Nanobody substitutions against a bacterial integrase

The target is the bacterial integrase protein Int, possibly a single domain of it: MQFLMIISHDDSFRPTESLIENIHAWIVGMEQKGIRVYGNPLQPASDAVTVRIRNGEENIATGPFSDSKEQMCGYELIECKDLDEAVRLASKHPMAEAATIEVRPVWAQLAK

The starting nanobody (VHH), numbered sequentially like the target, is: EVQLVESGGGLVQAGGSLRLSCVASGIRVKGRNLAWYRQPPGNERDWVATIMPFGTYYADSVKGRFTVSRDNAKNTLYLQMNSLEPEDTATYYCWDMGRSIWGQGTLVTVSS

Structure prediction before any mutation:
Amino acid sequence: MQFLMIISHDDSFRPTESLIENIHAWIVGMEQKGIRVYGNPLQPASDAVTVRIRNGEENIATGPFSDSKEQMCGYELIECKDLDEAVRLASKHPMAEAATIEVRPVWAQLAK
Amino acid sequence: EVQLVESGGGLVQAGGSLRLSCVASGIRVKGRNLAWYRQPPGNERDWVATIMPFGTYYADSVKGRFTVSRDNAKNTLYLQMNSLEPEDTATYYCWDMGRSIWGQGTLVTVSS
């Protein structure tokens, strides 16, 4: 089963070299086990563009769509047995302590 | 196909300098998180340096001596290594965080 790790932090977040090294170690370890499919950090939420179409009318705005104090800063797509395993794997990711990780199950592939 | 190809390794005297290159194909280096690792003979790979769009980060053992950079026009990641020590002897790899792709490595030998 596939799970999306949605990684978010607030404006107080300041990465250290130790955090970066530990994130890389998690990524390398999960890749070696065949669990990590891919992932990336994202540019700041201020670089986002929000797109809506309502009643045929375009609504395009600079910035993220959410007012949340925590904004998405990265993601990891993982493949493992079940949600309990996905949560355990996410709990070992350094951003679980330094920030916030949401684990969201992906529907079984519908386009395949 | 995504490939990373390291070059610029060689034999150098202690206190010397060397610049490594990592040429990417199938991805653009612009805006990506890329890193250098090294594997000393008979040892595990150790993190050296990471470049992100918003900063650079270094292992304590190389901080102040090594500088990571990128040239987007040449699609190339660099590692400038100054004040080299015998302990810097290793095979140096570039790594793409997003896809967890490694280069083949380039050997650096620092003689006393």

All structures and outcomes are computed rather than measured, with the effect of each sequence change inferred from a predicted model of the complex.

1. Thr50→Ser + Trp95→Asp + Arg99→Val makes predicted binding far weaker than in the starting design, which stays the working design. The variant has no reliable placement on the target. Binder Trp95 in CDR3 originally lies against target helix residues His24, Ile27 and Val28. A small, charged aspartate probably suits this largely nonpolar patch poorly, although the other substitutions may contribute.

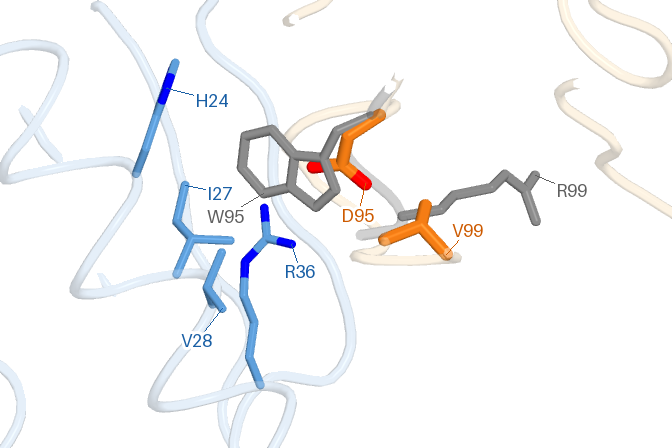
Trp95→Asp and Arg99→Val, laid onto the earlier pose near target His24, Ile27, Val28 and Arg36, with old side chains gray, new ones orange and target residues blue. The close-ups each come from a single predicted structure, whose polar contacts are dashed; the description keeps to bonds found in a majority of the models.

2. Thr50→Leu + Thr56→Asn + Gly98→Ser is expected to reduce affinity greatly and is dropped. The model cannot settle on a complex. In the working design, Thr50 in CDR2 hydrogen-bonds to target His24, which a leucine side chain cannot do. Binder Gly98 in CDR3 bonds through its backbone to target Arg36 and Gly39, a close approach that may leave little room for a side chain.

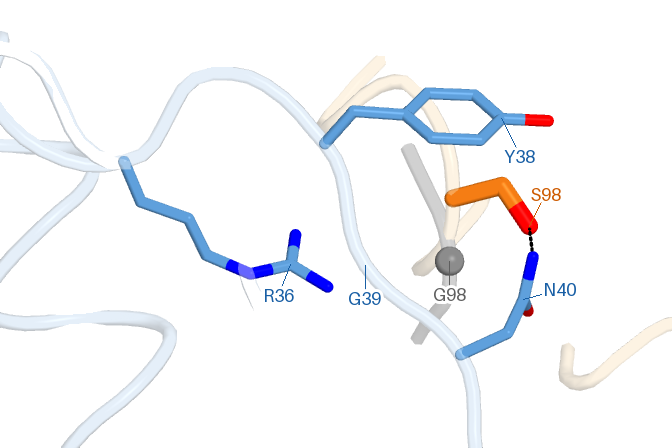
Gly98→Ser with target Arg36, Tyr38, Gly39 and Asn40.

3. With Thr50→Val + Thr56→Gln + Tyr57→Phe, computed binding goes down sharply, and the working design stands. Valine keeps the shape of threonine but lacks a hydroxyl to offer target His24. Phenylalanine keeps the ring that Tyr57 in CDR2 rests on target Glu17 and Ile20, while binder Thr56 only grazes Glu17. No dependable pose emerges to show which change matters.

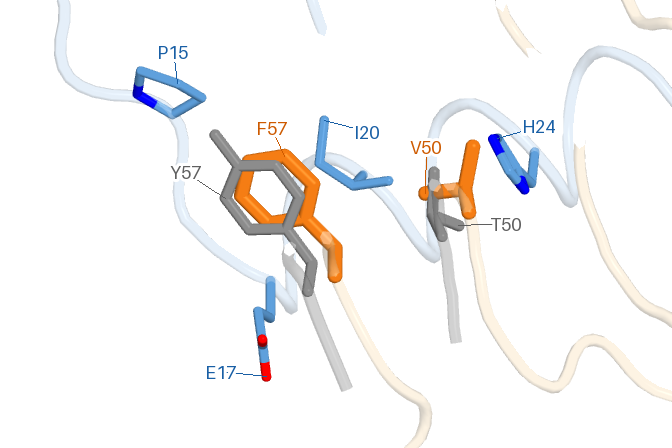
Tyr57→Phe and Thr50→Val with target Pro15, Glu17, Ile20 and His24.

4. Thr50→Asp + Tyr57→Asp + Tyr58→His gives a much poorer predicted binder with no clear pose, and is discarded. Binder Thr50 and Tyr57 both cover target Ile20, and the backbone of binder Tyr58 hydrogen-bonds to target Glu17. The aspartates would bring negative charge beside a hydrophobic side chain and an acidic one, a likely mismatch.

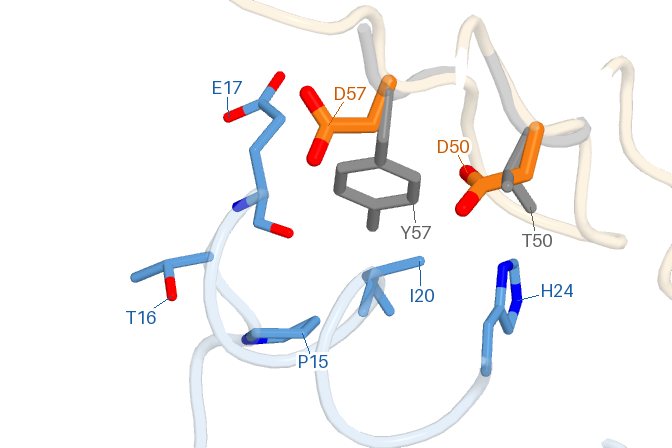
Tyr57→Asp and Thr50→Asp, laid onto the earlier pose near target Pro15, Glu17, Ile20 and His24.

5. For Asn33→His + Tyr58→His + Met97→Phe, predicted affinity is far lower, so nothing is kept. In the working design, Asn33 in CDR1 touches target Pro41, and Met97 in CDR3 sits against target His24 and Ile27. Both replacements are rigid rings that might fit differently, but the variant's placement is too uncertain for contacts to explain the loss.

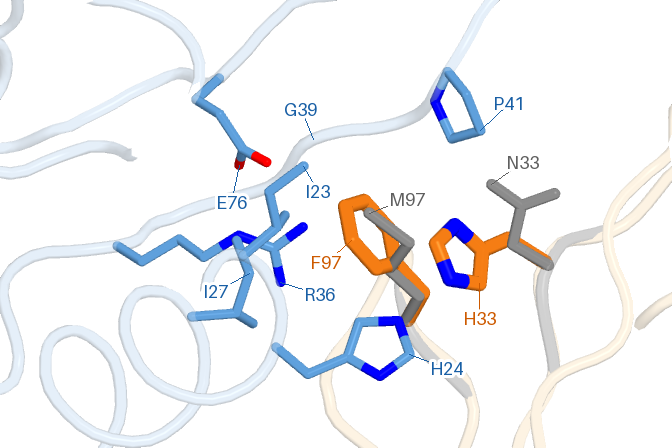
Met97→Phe and Asn33→His with target His24, Ile27, Pro41 and Glu76.

6. Tyr57→Gly + Met97→Ile + Ser100→Met makes predicted binding much weaker, with no convincing complex, and is set aside. Glycine removes the binder ring that covers target Glu17 and Ile20, plausibly a substantial cost. In CDR3, a branched side chain replaces flexible Met97, and a long nonpolar one replaces Ser100 beside the target's charged Glu31.

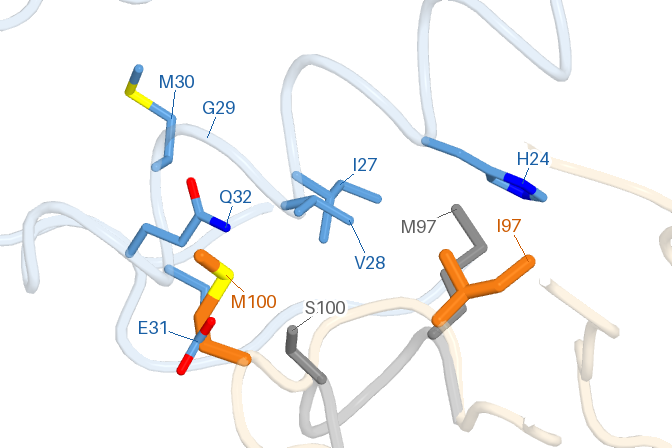
Met97→Ile and Ser100→Met, laid onto the earlier pose near target His24, Ile27, Val28 and Glu31.

7. Arg28→Leu + Asn33→Ser + Tyr57→Phe makes predicted binding stronger, and the variant becomes the working design. Binder Phe57 keeps target Glu17 and Ile20 and also reaches target Pro15, a nonpolar neighbour that may suit a ring without a hydroxyl. Binder Ser33 only brushes target Pro41, and position 28 in CDR1 has no steady contact before or after. Binder Thr50 loses its packing against target His24 but retains the hydrogen bond.

The gain cannot be assigned to one substitution. Still, Phe57 is evidently tolerated, which points to the threonine substitutions in variant 3.

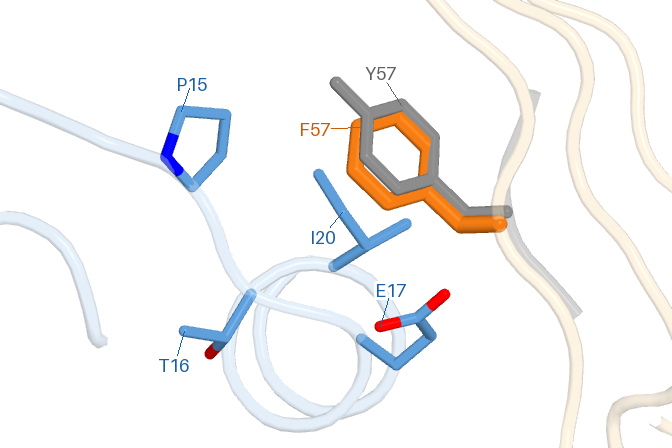
Tyr57→Phe with target Pro15, Thr16, Glu17 and Ile20.

8. Lys30→Ser + Ser33→Val + Met97→Tyr is expected to enhance affinity and is carried forward as the new working design. Binder Met97 by now touches target Ile27 and Pro41, with a backbone hydrogen bond to Arg36. Tyr97 keeps these, adds target Ile23, His24, Gly39 and Asn40, and hydrogen-bonds to target Glu76. Its ring thus spans helix and strand while its hydroxyl finds an acidic partner.

Binder Val33 restores nonpolar packing against target Pro41, and position 30 in CDR1 remains without steady contact. The tyrosine looks like the main contributor, though it is not tested alone.

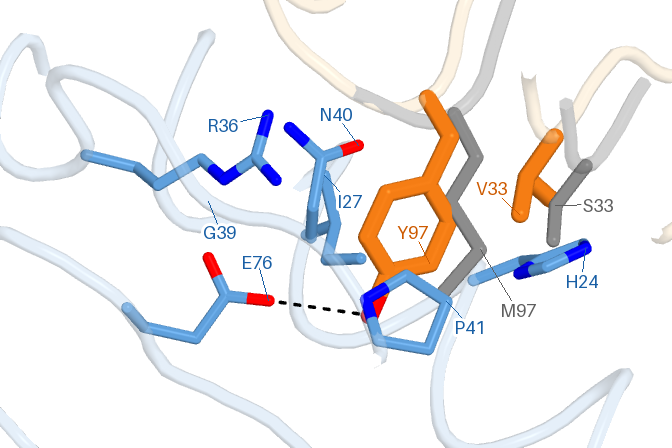
Met97→Tyr and Ser33→Val with target His24, Ile27, Gly39, Pro41 and Glu76.

9. Computed binding goes down steeply with Tyr58→Pro + Arg99→Thr + Ser100→Tyr, which is not adopted. In the working design, Arg99 lies along target Tyr38, Ser100 meets target Glu31, and Tyr58 has only a glancing contact with target Glu17. Threonine may be too short to reach Tyr38, and proline could distort CDR2, but no reliable pose is available to check either idea.

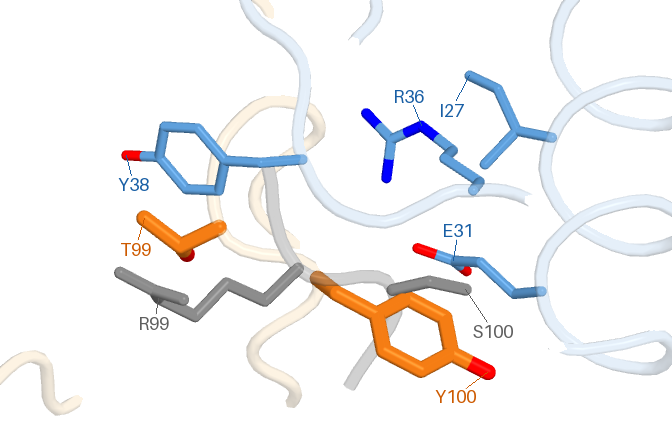
Ser100→Tyr and Arg99→Thr with target Ile27, Glu31, Arg36 and Tyr38.

10. Tyr97→Leu + Gly98→Phe + Arg99→Lys is a far poorer predicted binder, and the working design is unchanged. The model finds no trustworthy arrangement of the chains. Leucine cannot reproduce the bond from binder Tyr97 to target Glu76, and phenylalanine adds bulk where the binder's backbone meets target Gly39. Lysine, which keeps the charge at position 99, is chemically the mildest change.

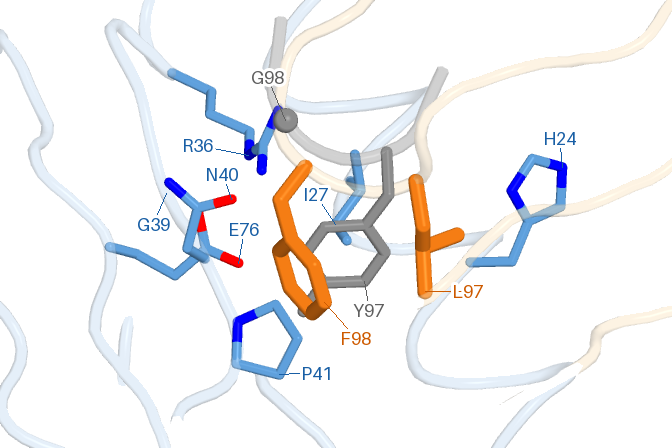
Tyr97→Leu and Gly98→Phe with target Ile27, Arg36, Gly39, Pro41 and Glu76.

11. Predicted affinity is much lower for Phe57→Leu + Tyr97→Phe + Gly98→Lys, which yields no clear complex and is dropped. Binder Phe97 keeps the ring but lacks the hydroxyl for target Glu76. The value of that bond cannot be read here, because lysine may crowd the backbone pairing with target Gly39, and leucine removes the aromatic face over target Ile20.

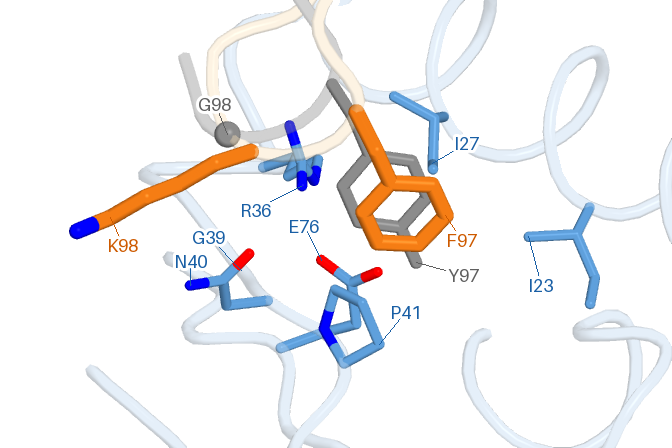
Tyr97→Phe and Gly98→Lys with target Ile27, Arg36, Gly39 and Glu76.

12. Gly98→Glu + Arg99→Tyr + Ser100→Arg is expected to reduce affinity severely and is not kept. On charge alone, binder Glu98 might pair with target Arg36 and binder Arg100 with target Glu31, yet the model gives no credible pose. Complementary charge may be unable to make up for disturbing the close backbone fit at Gly98.

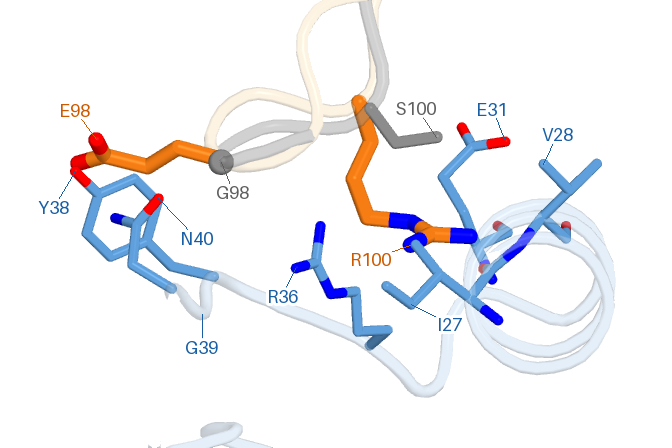
Ser100→Arg and Gly98→Glu, laid onto the earlier pose near target Glu31, Arg36, Tyr38 and Gly39.

13. With Thr50→Ile + Tyr58→Glu + Gly98→Pro, predicted binding is far weaker, and the working design stays. The pose is unresolved, and each substitution has a plausible cost. Isoleucine cannot hydrogen-bond to target His24, and glutamate brings a like charge near target Glu17. Proline stiffens the loop and lacks a backbone NH, which could upset the bonds to target Arg36 and Gly39.

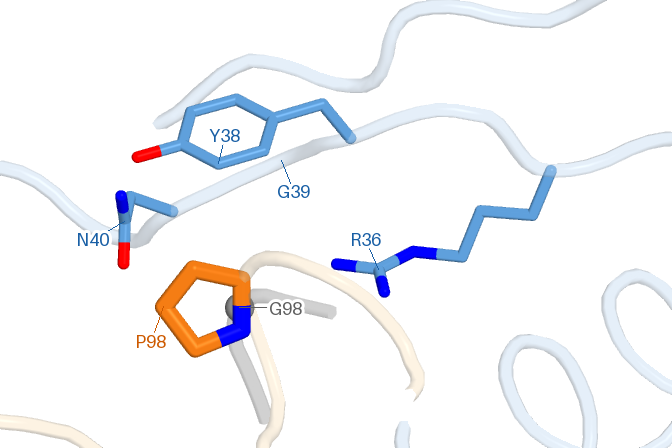
Gly98→Pro with target Arg36, Tyr38, Gly39 and Asn40.

14. Phe57→Trp + Tyr58→Arg + Trp95→Phe sends computed binding far down and is discarded. Binder positions 57 and 95 both stay aromatic, but the ring over target Glu17 and Ile20 grows while the one over His24, Ile27 and Val28 shrinks. Ring size may therefore matter, although the loss of binder Tyr58 and the uncertain placement leave the cause open.

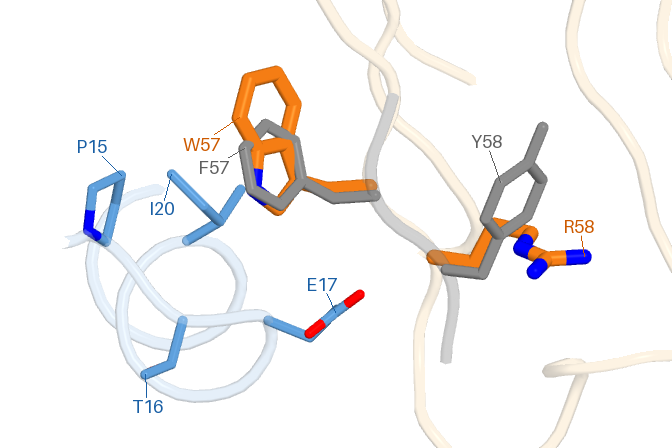
Phe57→Trp and Tyr58→Arg with target Pro15, Thr16, Glu17 and Ile20.

15. Tyr97→Pro + Arg99→Ile + Ser100→Thr has lower predicted affinity and does not replace the working design. Binder Pro97 retains only the contact with target His24 and the backbone bond to target Arg36. Binder Ile99 loses target Tyr38, and framework Trp102 loses target Val28. Binder Thr100 stays against target Glu31 and gains a hydrogen bond to Arg36, apparently too little to offset the losses.

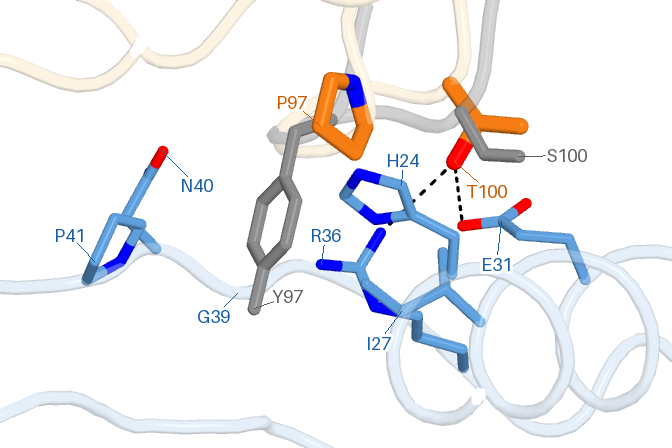
Tyr97→Pro and Ser100→Thr with target His24, Ile27, Glu31, Arg36 and Pro41.

16. Tyr97→Ser + Arg99→Lys + Ser100→Gly is a poorer predicted binder and is set aside. Binder Ser97 keeps the backbone bond to target Arg36 but none of the tyrosine's packing or its bond to target Glu76, the likeliest source of the decline. Binder Lys99 still lies on target Tyr38, while Gly100 only skims target Glu31 and Arg36. As in variant 15, a pose survives with a small residue at 97 and Gly98 intact.

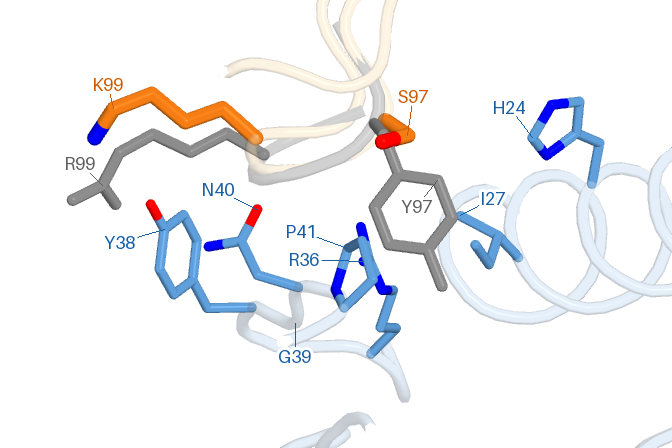
Tyr97→Ser and Arg99→Lys with target Ile27, Arg36, Tyr38 and Pro41.

17. For Val33→Phe + Thr50→Phe + Tyr58→His, predicted binding is much weaker, so the working design is retained. No dependable complex forms in the model. Large rings replace the compact binder side chains facing target Pro41 and His24, and the hydroxyl at position 50 is lost. Crowding is a reasonable guess, though the change at 58 may contribute.

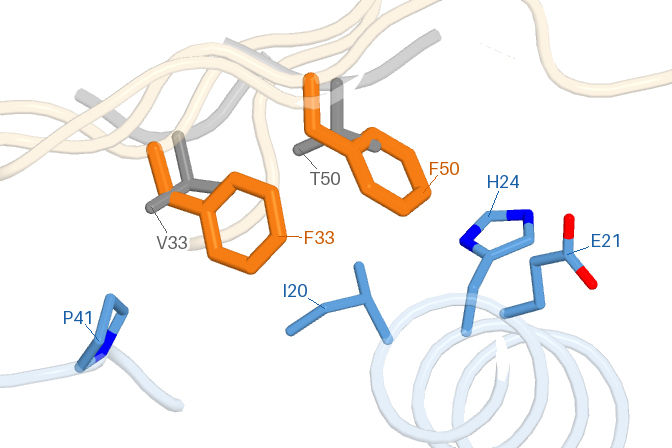
Thr50→Phe and Val33→Phe with target Ile20, Glu21, His24 and Pro41.

18. Thr50→Tyr + Phe57→Ile + Tyr97→Trp is expected to reduce affinity greatly and is not carried forward. Binder Tyr50 has a hydroxyl, but much farther from the backbone than the one that bonds to target His24. Isoleucine removes the ring over target Ile20, and tryptophan may not reproduce the fit of binder Tyr97 against target Glu76. Without a reliable pose, these explanations remain tentative.

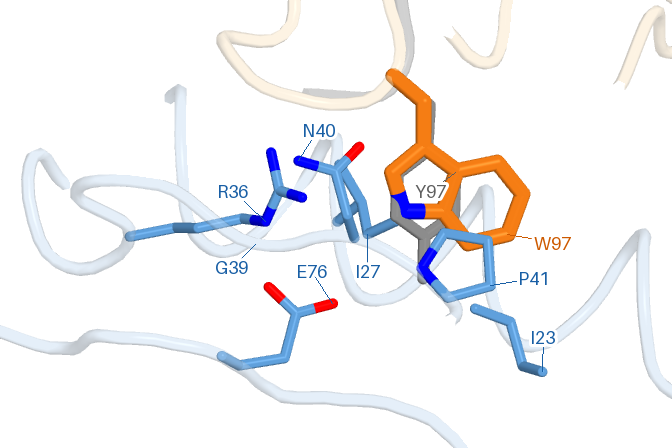
Tyr97→Trp with target Ile23, Ile27, Gly39, Pro41 and Glu76.

The best design is variant 8, which differs from the start by Arg28→Leu + Lys30→Ser + Asn33→Val + Tyr57→Phe + Met97→Tyr. Its predicted binding is far stronger than that of the starting design, and its modelled interface is moderately confident.

Its sequence is: EVQLVESGGGLVQAGGSLRLSCVASGILVSGRVLAWYRQPPGNERDWVATIMPFGTFYADSVKGRFTVSRDNAKNTLYLQMNSLEPEDTATYYCWDYGRSIWGQGTLVTVSS

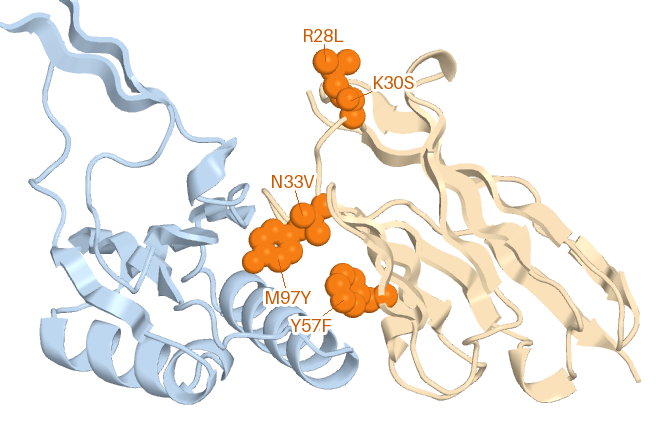
The final complex, with the target pale blue, the binder pale orange and side chains that differ from the start as orange spheres.

The predictions favor a binder that covers the target's helix with aromatic side chains and meets the neighbouring strand with its CDR3 backbone. In CDR3, that means Trp95 over target His24, Ile27 and Val28, and Tyr97 between helix and strand with its hydroxyl toward target Glu76. Gly98 bonds to target Arg36 and Gly39. A long side chain at 99, arginine or possibly lysine, reaches target Tyr38, and a small polar one at 100 meets target Glu31.

Elsewhere, the predictions favor compact, nonpolar Val33 against target Pro41, Thr50 bonding to target His24, and Met52 and Phe57 covering target Ile20. The framework contributes Trp47 against target Glu17 and Glu21, Lys63 in a salt bridge with Glu17, and Trp102 against target Val28.

Every variant that replaces binder Thr50, Tyr58, Trp95 or Gly98 is a far poorer predicted binder, even though Tyr58 makes little contact in the final design. The predictions also argue against shrinking Tyr97, removing the ring at 57, or placing acidic residues against the helix's hydrophobic face. Because substitutions are always made together, these preferences are inferences from combinations.